# Supplementary Note: Mutations in a VH/VL Binder for Heat Shock Protein 15

Target, Heat shock protein 15: MRAKEPKDDDKVRLDKWLWAARFYKTRALAKEAIEGGKVHHQGDRCKPSKEPRVGDEYVIRAGFDERTVVVRALSVVRRGAPEAQALYEETAESLARREEAAALRKAGALGVQTDGRPTKKQRRQIQSFRGGQD

Starting VH and VL, numbered sequentially along each chain: VH: EVQLVESGGGLVKPGGSLKLSCAASGFTFSIYPMSWVRQTPEKRLELVAHIKANSNNKYYPDTVKGRFTISRDNAKNTLYLQMSSLKSEDTAMYYCTRFEFGKNRKDYWGQGTTLTVSS VL: DIVMTQSHKFMSTSVGDRVSITCKASQDIRKQLAWYQQRPGQSPKLLIYSATNRYTGVPDRFTGSGSGTDFTFTISSVQAEDLAVYYCQQYYLILWTFGGGTKLEIK

Computed backbone of the complex, before any changes:
């Protein structure tokens, strides 16, 4: 039973919600990602027409990032980043994983080795890279 | 163990300003959203500010919007609430909180710090 | 904003009795509802989340029910330590709101 607004014909599709939440730049890309298995709910693949509900948890892959998010609000309108981020809350574990993965990609791109003999330049780059947070 | 310790409360005249602090320990502060919740003398509970972990996105109810600013210093593991244009109805105990949403709900509350706004 | 209404500000009961506290939301919040207990001189403590799930360490005499707009918190056999104020809280929106509280008095 739907208790109040929205009307049952105003049901929000997952592809539109992902686009409104700014996980994908276009609704077509969101649909493509869902059909390509980039979006999971409770370990299962989704359909673009799935109706997300507040409290649902999704795993969303976009580019290098995988985010686990909880739906906090529904919308069919794509606004700016602050409004889009009000539609969901990323889990703390998911955020920690993404930040660690990003740091490792940057260290790998700088050619940093873990053999105990990094160059003096590489040590500074690692420290600068990590120290650039907060 | 998770600890949240508020400080900076006191007596302020109407129109005045005050900054509250919350020292956090026992967890990786930078990855958690944080909030301020107040309890009025009438025992009513109100969220007054919420800040996301990995962005500067901040959220306020209309009762304090434009007067209160939440902020965080992740290097110091400290949450702040800057309050200005204070009114008598801002008199309350202010709690620093860490709420988690999703299938595994967890709550942490500090012991609170008291603000009194009185002539 | 979503307004959370607890129609009774005070309720009086005896040890061993069953008591129920109600909460009404101004709109459908599905099951995104929590119940808190606040004993004198303490911070609020989470008892129930998702309308029906007991938080870790919460005794089974505390239960929650409902969905949508109408919610009930029940203590099946009241104990003396249950003297407290009980609050409902919606977390359906990112700006969550609390009910006005119901003070349970033990005779």
């Amino acid at each position: 039973m739907r208790a109040k607004e929205p009307k049952d014909d105003d049901k929000v599709r997952l592809d539109k919600w992902l686009w409104a939440a700014r996980f994908y730049k276009t609704r077509a890309l969101a649909k493509e990602a869902i059909e390509g298995g980039k979006v999971h709910h409770q370990g299962d693949r989704c359909k673009p027409s799935k109706e997300p509900r507040v409290g649902d948890e999704y795993v969303i892959r976009a580019g290098f990032d995988e985010r686990t998010v909880v739906v906090r609000a529904l919308s069919v309108v794509r606004r700016g980043a602050p409004e889009a981020q009000a539609l969901y809350e990323e889990t703390a574990e998911s955020l920690a994983r993404r930040e660690e993965a990003a740091a490792l990609r940057k260290a790998g791109a700088l050619g940093v080795q873990t053999d105990g003999r990094p160059t003096k330049k590489q040590r500074r780059q690692i420290q600068s890279f990590r120290g650039g947070q907060d | 163990e998770v600890q949240l310790v508020e400080s900076g409360g006191g007596l302020v005249k109407p129109g005045g300003s005050l900054k509250l602090s919350c020292a956090a320990s026992g967890f990786t502060f930078s990855i958690y959203p944080m909030s301020w919740v107040r309890q009025t003398p009438e025992k009513r509970l109100e969220l007054v500010a919420h800040i996301k972990a990995n962005s500067n996105n901040k959220y306020y109810p209309d009762t304090v919007k434009g007067r209160f600013t939440i902020s965080r210093d992740n290097a110091k593991n400290t949450l702040y609430l800057q309050m200005s244009s204070l009114k008598s109805e801002d008199t309350a105990m202010y709690y620093c909180t860490r709420f988690e949403f999703g299938k595994n709900r967890k709550d942490y509350w500090g012991q609170g710090t008291t603000l009194t706004v009185s002539s | 904003d979503i307004v959370m209404t607890q129609s009774h500000k005070f309720m009086s009961t005896s040890v061993g009795d069953r008591v129920s506290i109600t909460c009404k939301a101004s709109q459908d919040i599905r099951k995104q509802l929590a119940w808190y207990q606040q004993r004198p001189g303490q911070s609020p403590k989470l008892l129930i989340y998702s309308a029906t799930n007991r938080y870790t360490g919460v005794p089974d005499r505390f239960t929650g029910s409902g969905s949508g707009t109408d919610f009930t918190f029940t203590i099946s056999s009241v104990q003396a330590e249950d003297l407290a104020v009980y609050y409902c809280q919606q977390y359906y929106l990112i700006l969550w709101t609390f009910g006005g509280g119901t003070k349970l008095e033990i005779k």

Every structure and outcome below is computed, not measured, and none has been checked at the bench.

## VH CDR2 and the VL loops

The binding call for VH A53L against the target is a predicted loss, so the parent sequence stays as it is. Residue 53 sits in CDR2 of VH, where the mutation replaces a small alanine with a bulkier, greasier leucine. Neither the parent sequence nor the variant is placed on the target with any certainty, so no contact can be trusted before or after. The models offer no explanation for the drop.

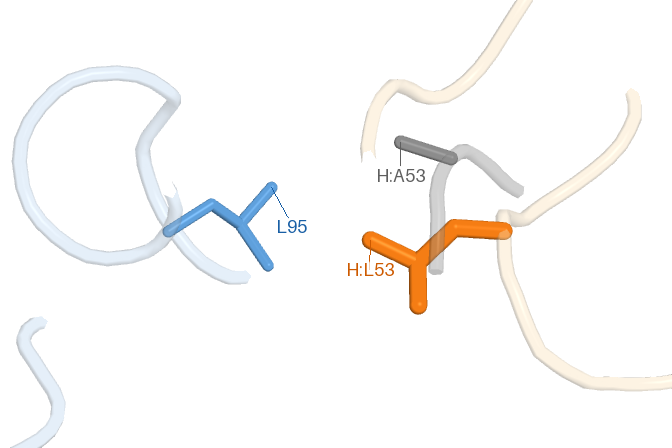
VH A53L in close-up, with the old side chain in gray, the new one in orange and target residue Leu95 in blue. The close-ups each come from a single predicted structure, whose polar contacts are dashed; only those that persist from model to model count as bonds in the text.

If you make VL Y92F in this binder, predicted binding to the target goes down, and the parent sequence is kept. Tyr92 lies in CDR3 of VL. Phenylalanine keeps the aromatic ring but drops the hydroxyl, and with it the side chain's ability to hydrogen bond. That lost polarity may matter, but this is only an inference, because the placement on the target is again unreliable for both sequences.

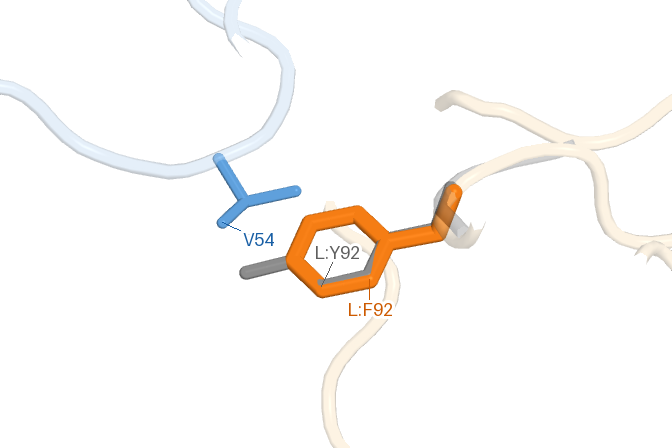
VL Y92F in close-up, the old binder laid onto the new pose, with target residue Val54.

VL R30W is flagged as a possible affinity loss by the predictions, and the parent sequence stands. Residue 30 is in CDR1 of VL, and the mutation trades a long, positively charged arginine for a large, neutral aromatic. With no dependable placement on either side of the change, the contacts cannot say why tryptophan fares worse.

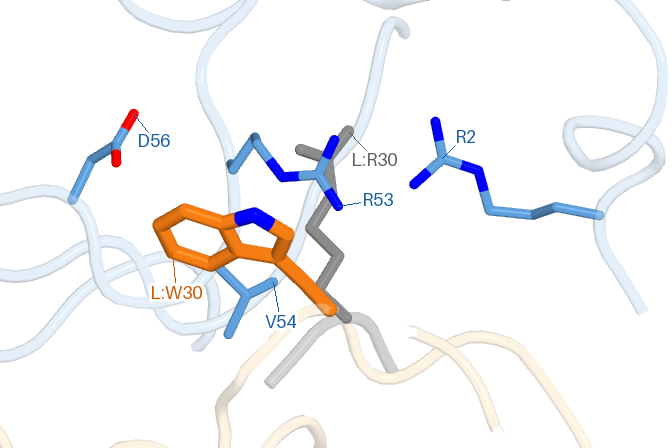
VL R30W in close-up, with target residues Arg2, Arg53, Val54 and Asp56.

## VH CDR1 and VL CDR1

Computationally, the binder carrying VH I31V binds far more favorably than the parent sequence, and it becomes the new parent. Residue 31 is in CDR1 of VH. The isoleucine had no trustworthy position on the target, whereas Val31 is modelled against target Ala92, Leu95 and Ala96, a greasy helical patch. Valine is slightly smaller than isoleucine, and that trim may help the loop settle there. Either side chain is hydrophobic, so greasiness alone does not account for so large a predicted gain.

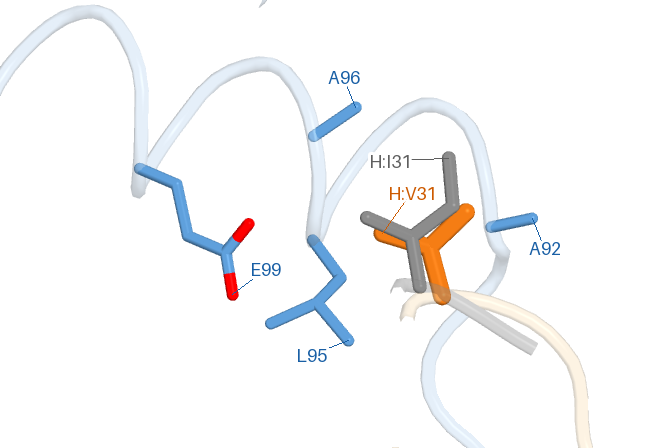
VH I31V in close-up, with target residues Ala92, Leu95, Ala96 and Glu99.

If the binder undergoes VL R30Q, its complex with the target is predicted to form less readily, and the parent sequence is retained. In the parent, VL Arg30 lies against target Arg53 even though both are positively charged. Gln30 removes that clash of charge but only grazes target Arg53, Val54 and Leu74. The shorter side chain's weaker contact may cost more than the relieved repulsion returns.

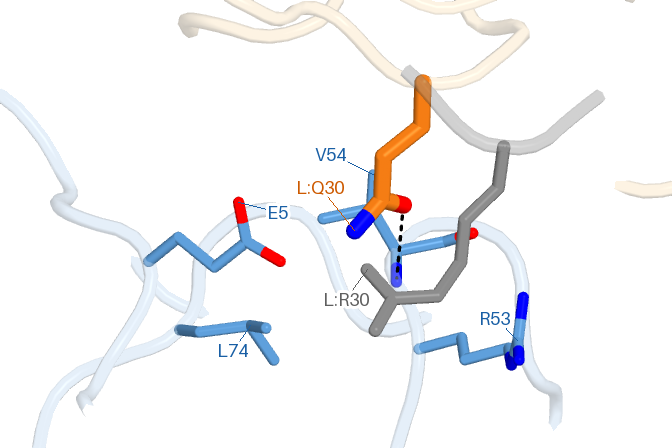
VL R30Q in close-up, with target residues Glu5, Arg53, Val54 and Leu74.

## VH CDR1, VL CDR3 and VH CDR3

The binding call for VH P33A together with VL Y91A is a predicted loss, and neither mutation is carried forward. In the parent, VH Pro33 in CDR1 rests against target Glu89, while the backbone of VL Tyr91 in CDR3 hydrogen bonds to target Arg72. In the variant, Ala33 has no lasting contact and Ala91 only brushes target Ala92. The binder also adopts a different pose, so the loss cannot be assigned to either position. Alanine still has a backbone, so the missing hydrogen bond probably reflects the new pose more than the missing ring.

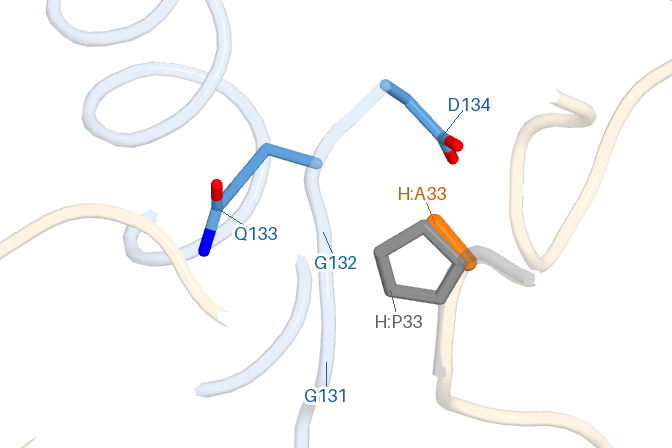
VH P33A in close-up, the old binder laid onto the new pose, with target residues Gly131, Gly132, Gln133 and Asp134.

If you make VH E100D and VH F101S in this binder, predicted binding to the target stays about where it was, and the parent sequence is not replaced. Both residues are in CDR3 of VH. Glu100 had no steady contact, while Phe101 lay against target Arg72 and Glu89. Asp100 now hydrogen bonds to the backbone of target Ala92, and Ser101 hydrogen bonds to Glu89 and touches Val70. Against this, VH Lys52 loses its salt bridge with Glu89. The new polar contacts may roughly offset the lost aromatic surface and salt bridge, but the two mutations cannot be separated here.

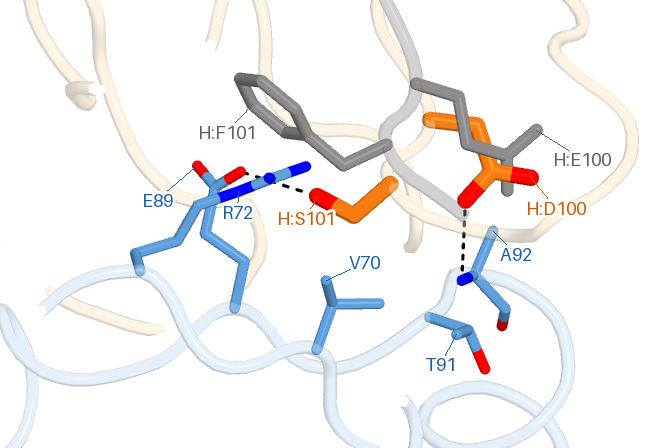
VH E100D and F101S in close-up, with target residues Val70, Arg72, Glu89, Thr91 and Ala92.

## VH CDR2 and VH CDR1

VH N54A with VH N57T is flagged as a possible affinity gain, a plain one in the predictions, and the pair joins the parent sequence. Both positions are in CDR2 of VH. Residue 54 sits against target Leu95 before and after, and a small nonpolar alanine plausibly suits that greasy neighbor better than a polar asparagine. Residue 57 keeps its hydrogen bond to target Gln85 and its contact with Pro82, though the bond to the Pro82 backbone goes. VH Ser55 gains a hydrogen bond to Gln85, and VH Tyr59 moves from Ala86 to Pro82, while VH Pro33 leaves Glu89. Neither mutation can claim the gain alone.

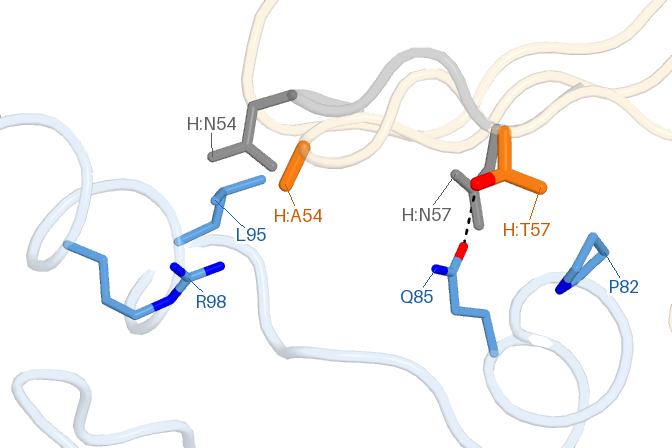
VH N54A and N57T in close-up, the old binder laid onto the new pose, with target residues Pro82, Gln85, Leu95 and Arg98.

Computationally, the binder carrying VH V31L binds more favorably than the parent sequence, and leucine is carried forward. Leu31 stays against target Leu95 and Ala96 but no longer reaches Ala92, so the list of contacts shrinks while the prediction improves. Leucine is larger than valine, yet it is the same size as the original isoleucine, so bulk cannot be the whole story. The shape of the side chain may matter, though the contacts do not show how.

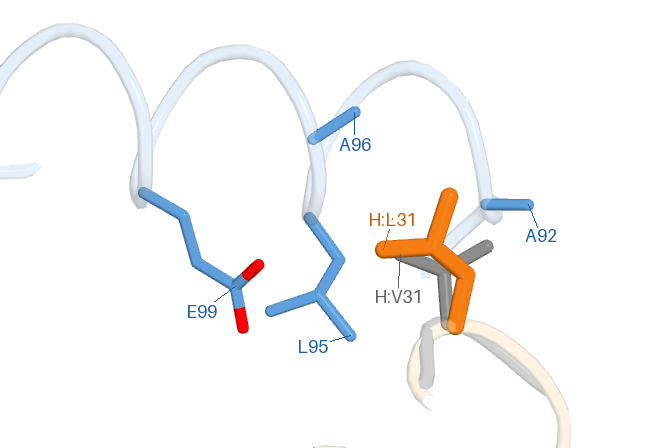
VH V31L in close-up, with target residues Ala92, Leu95, Ala96 and Glu99.

## VH CDR2, VH CDR3 and VL CDR1

If the binder undergoes VH T57V and VH F101T, its complex with the target is predicted to form far less readily, and the parent sequence is unchanged. Val57 still touches target Pro82 but loses the hydrogen bond to Gln85, as expected of a side chain with no polar group. Thr101 keeps contact with Arg72 and adds a hydrogen bond to it, in place of the broad ring of Phe101. The pose shifts: VH Tyr59 returns from Pro82 to Ala86, and VL Gln32 leaves Val54. The two mutations share the blame.

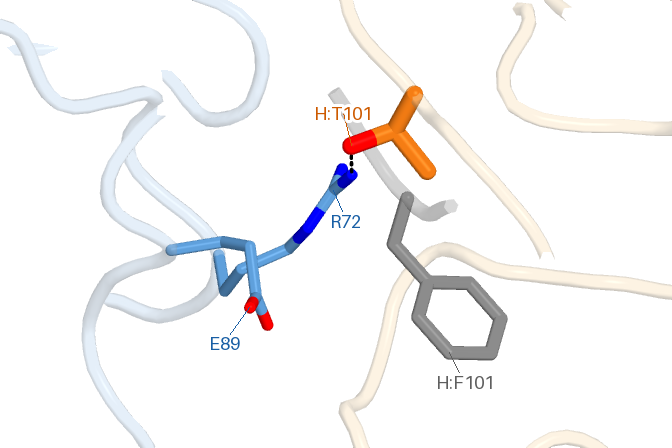
VH F101T in close-up, with target residues Arg72 and Glu89.

The binding call for VH A54T together with VL R30L is a large predicted loss, and the parent sequence holds. Thr54 still meets target Leu95, and Leu30 keeps only a faint touch on Val54, no longer reaching Leu74. The clearer damage lies elsewhere, where VL Tyr92 loses its contact with target Ala73 and its hydrogen bond to the Leu74 backbone. Those losses may explain much of the drop, but which mutation causes them is unresolved.

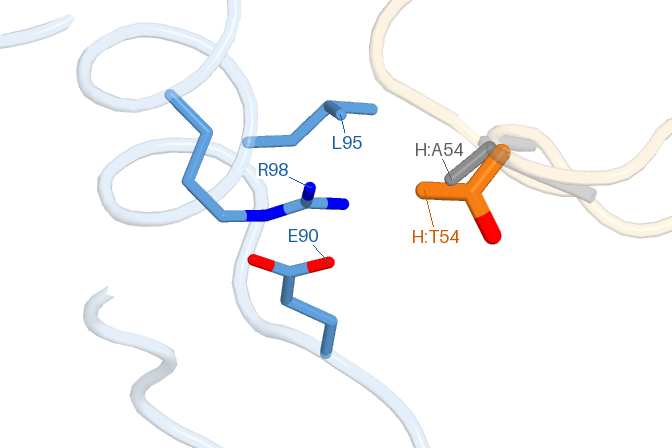
VH A54T in close-up, the old binder laid onto the new pose, with target residues Glu90, Leu95 and Arg98.

If you make VH F101T alone in this binder, predicted binding to the target goes down sharply, and phenylalanine is kept. In the parent, Phe101 lies against target Arg72; Thr101 instead touches Glu89. The pose shifts, VH Tyr59 leaves Pro82 for Ala86, VL Tyr92 loses Ala73, and VL Arg30 crowds the like-charged Arg53. Threonine has no aromatic surface to offer Arg72, a likely part of the cost. Serine here was tolerated earlier, but in a different parent and alongside E100D, so the two results need not conflict.

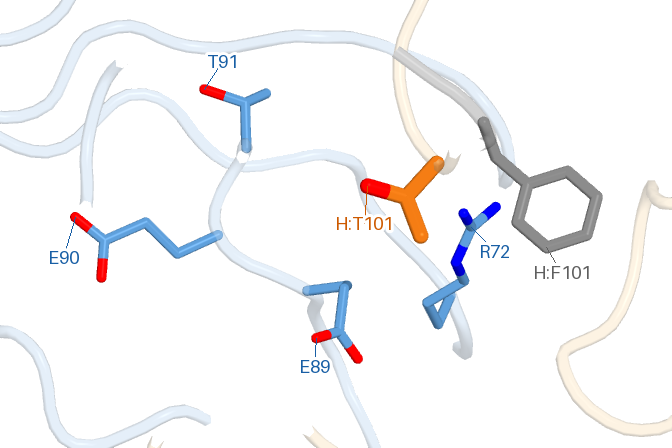
VH F101T in close-up, the old binder laid onto the new pose, with target residues Arg72, Glu89, Glu90 and Thr91.

VL Q32L is flagged as a possible affinity loss, a large one in the predictions, and glutamine stays in the parent sequence. Gln32, in CDR1 of VL, lies against target Val54, which Leu32 only skims. Leucine is similar in size and would seem a natural partner for valine, so the direct contact does not explain the result. The pose shifts as well, costing VL Tyr92 its contact with Ala73 and VH Tyr59 its contact with Pro82.

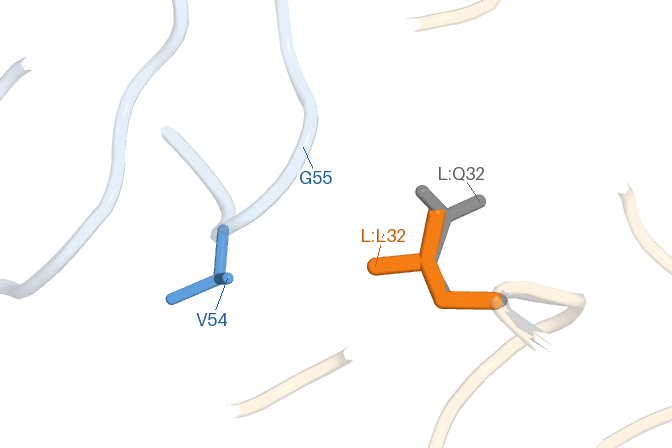
VL Q32L in close-up, the old binder laid onto the new pose, with target residues Val54 and Gly55.

Computationally, the binder carrying VH F99Y and VH F101T binds far less favorably than the parent sequence, which is left as it was. Phe99 had no steady contact; Tyr99 reaches target Arg72 with a hydrogen bond. Thr101 touches Glu89 and Thr91 and hydrogen bonds to the Ala92 backbone. Yet the pose shifts, and VL Tyr91 loses its backbone hydrogen bond to Arg72 while VL Tyr92 loses Ala73. F101T alone already carries a large predicted loss, which Tyr99 evidently does not rescue; its own effect is not isolated.

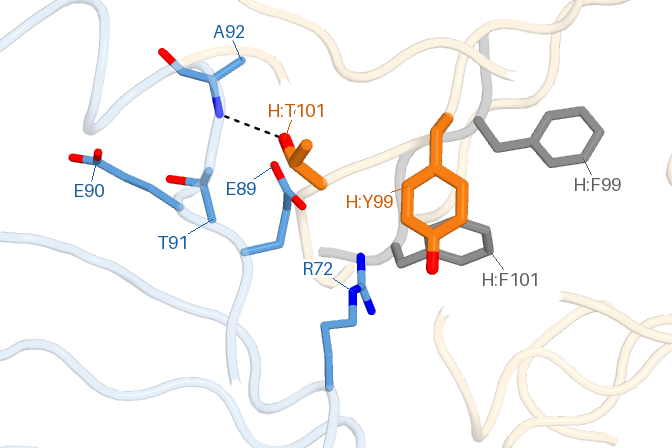
VH F99Y and F101T in close-up, the old binder laid onto the new pose, with target residues Arg72, Glu89, Glu90, Thr91 and Ala92.

## The complete interface

The best design overall carries I31L, N54A and N57T in VH, with VL unchanged. It is predicted to bind far better than the starting sequence, and its modelled pose is confident.

Final VH and VL: VH: EVQLVESGGGLVKPGGSLKLSCAASGFTFSLYPMSWVRQTPEKRLELVAHIKAASNTKYYPDTVKGRFTISRDNAKNTLYLQMSSLKSEDTAMYYCTRFEFGKNRKDYWGQGTTLTVSS VL: DIVMTQSHKFMSTSVGDRVSITCKASQDIRKQLAWYQQRPGQSPKLLIYSATNRYTGVPDRFTGSGSGTDFTFTISSVQAEDLAVYYCQQYYLILWTFGGGTKLEIK

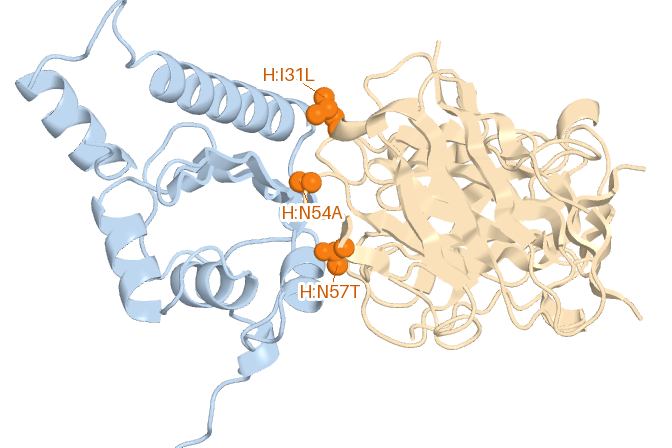
The whole final complex, with the target in pale blue, the binder in pale orange, and the side chains that differ from the start as orange spheres.

## What this target wants from a binder

The predictions favor a VH-led interface on the target's helical surface. At VH 31 they favor a hydrophobic side chain against Leu95 and Ala96, with leucine ahead of valine and valine well ahead of isoleucine. At VH 54, small alanine looks suitable beside Leu95, though both changes tried there came with others. At VH 57, threonine combines contact with Pro82 and a hydrogen bond to Gln85; valine gives up that bond, in a variant that also changed Phe101.

VH Lys52 forms a salt bridge with Glu89 despite sitting near the like-charged Arg72, and VH Tyr59 covers Pro82. VH 101 favors an aromatic side chain against Arg72: threonine does badly alone and in both combinations, while serine's neutral result came with E100D in an earlier parent.

On VL, the predictions favor Gln32 beside Val54 and Tyr92, whose side chain touches Val54 and Ala73 and hydrogen bonds to the Leu74 backbone. Arg30 is best left alone, since tryptophan and glutamine both score as losses, as does leucine alongside A54T. The thing to avoid is a swap that improves one local contact but shifts the pose, because contacts across both chains can go with it.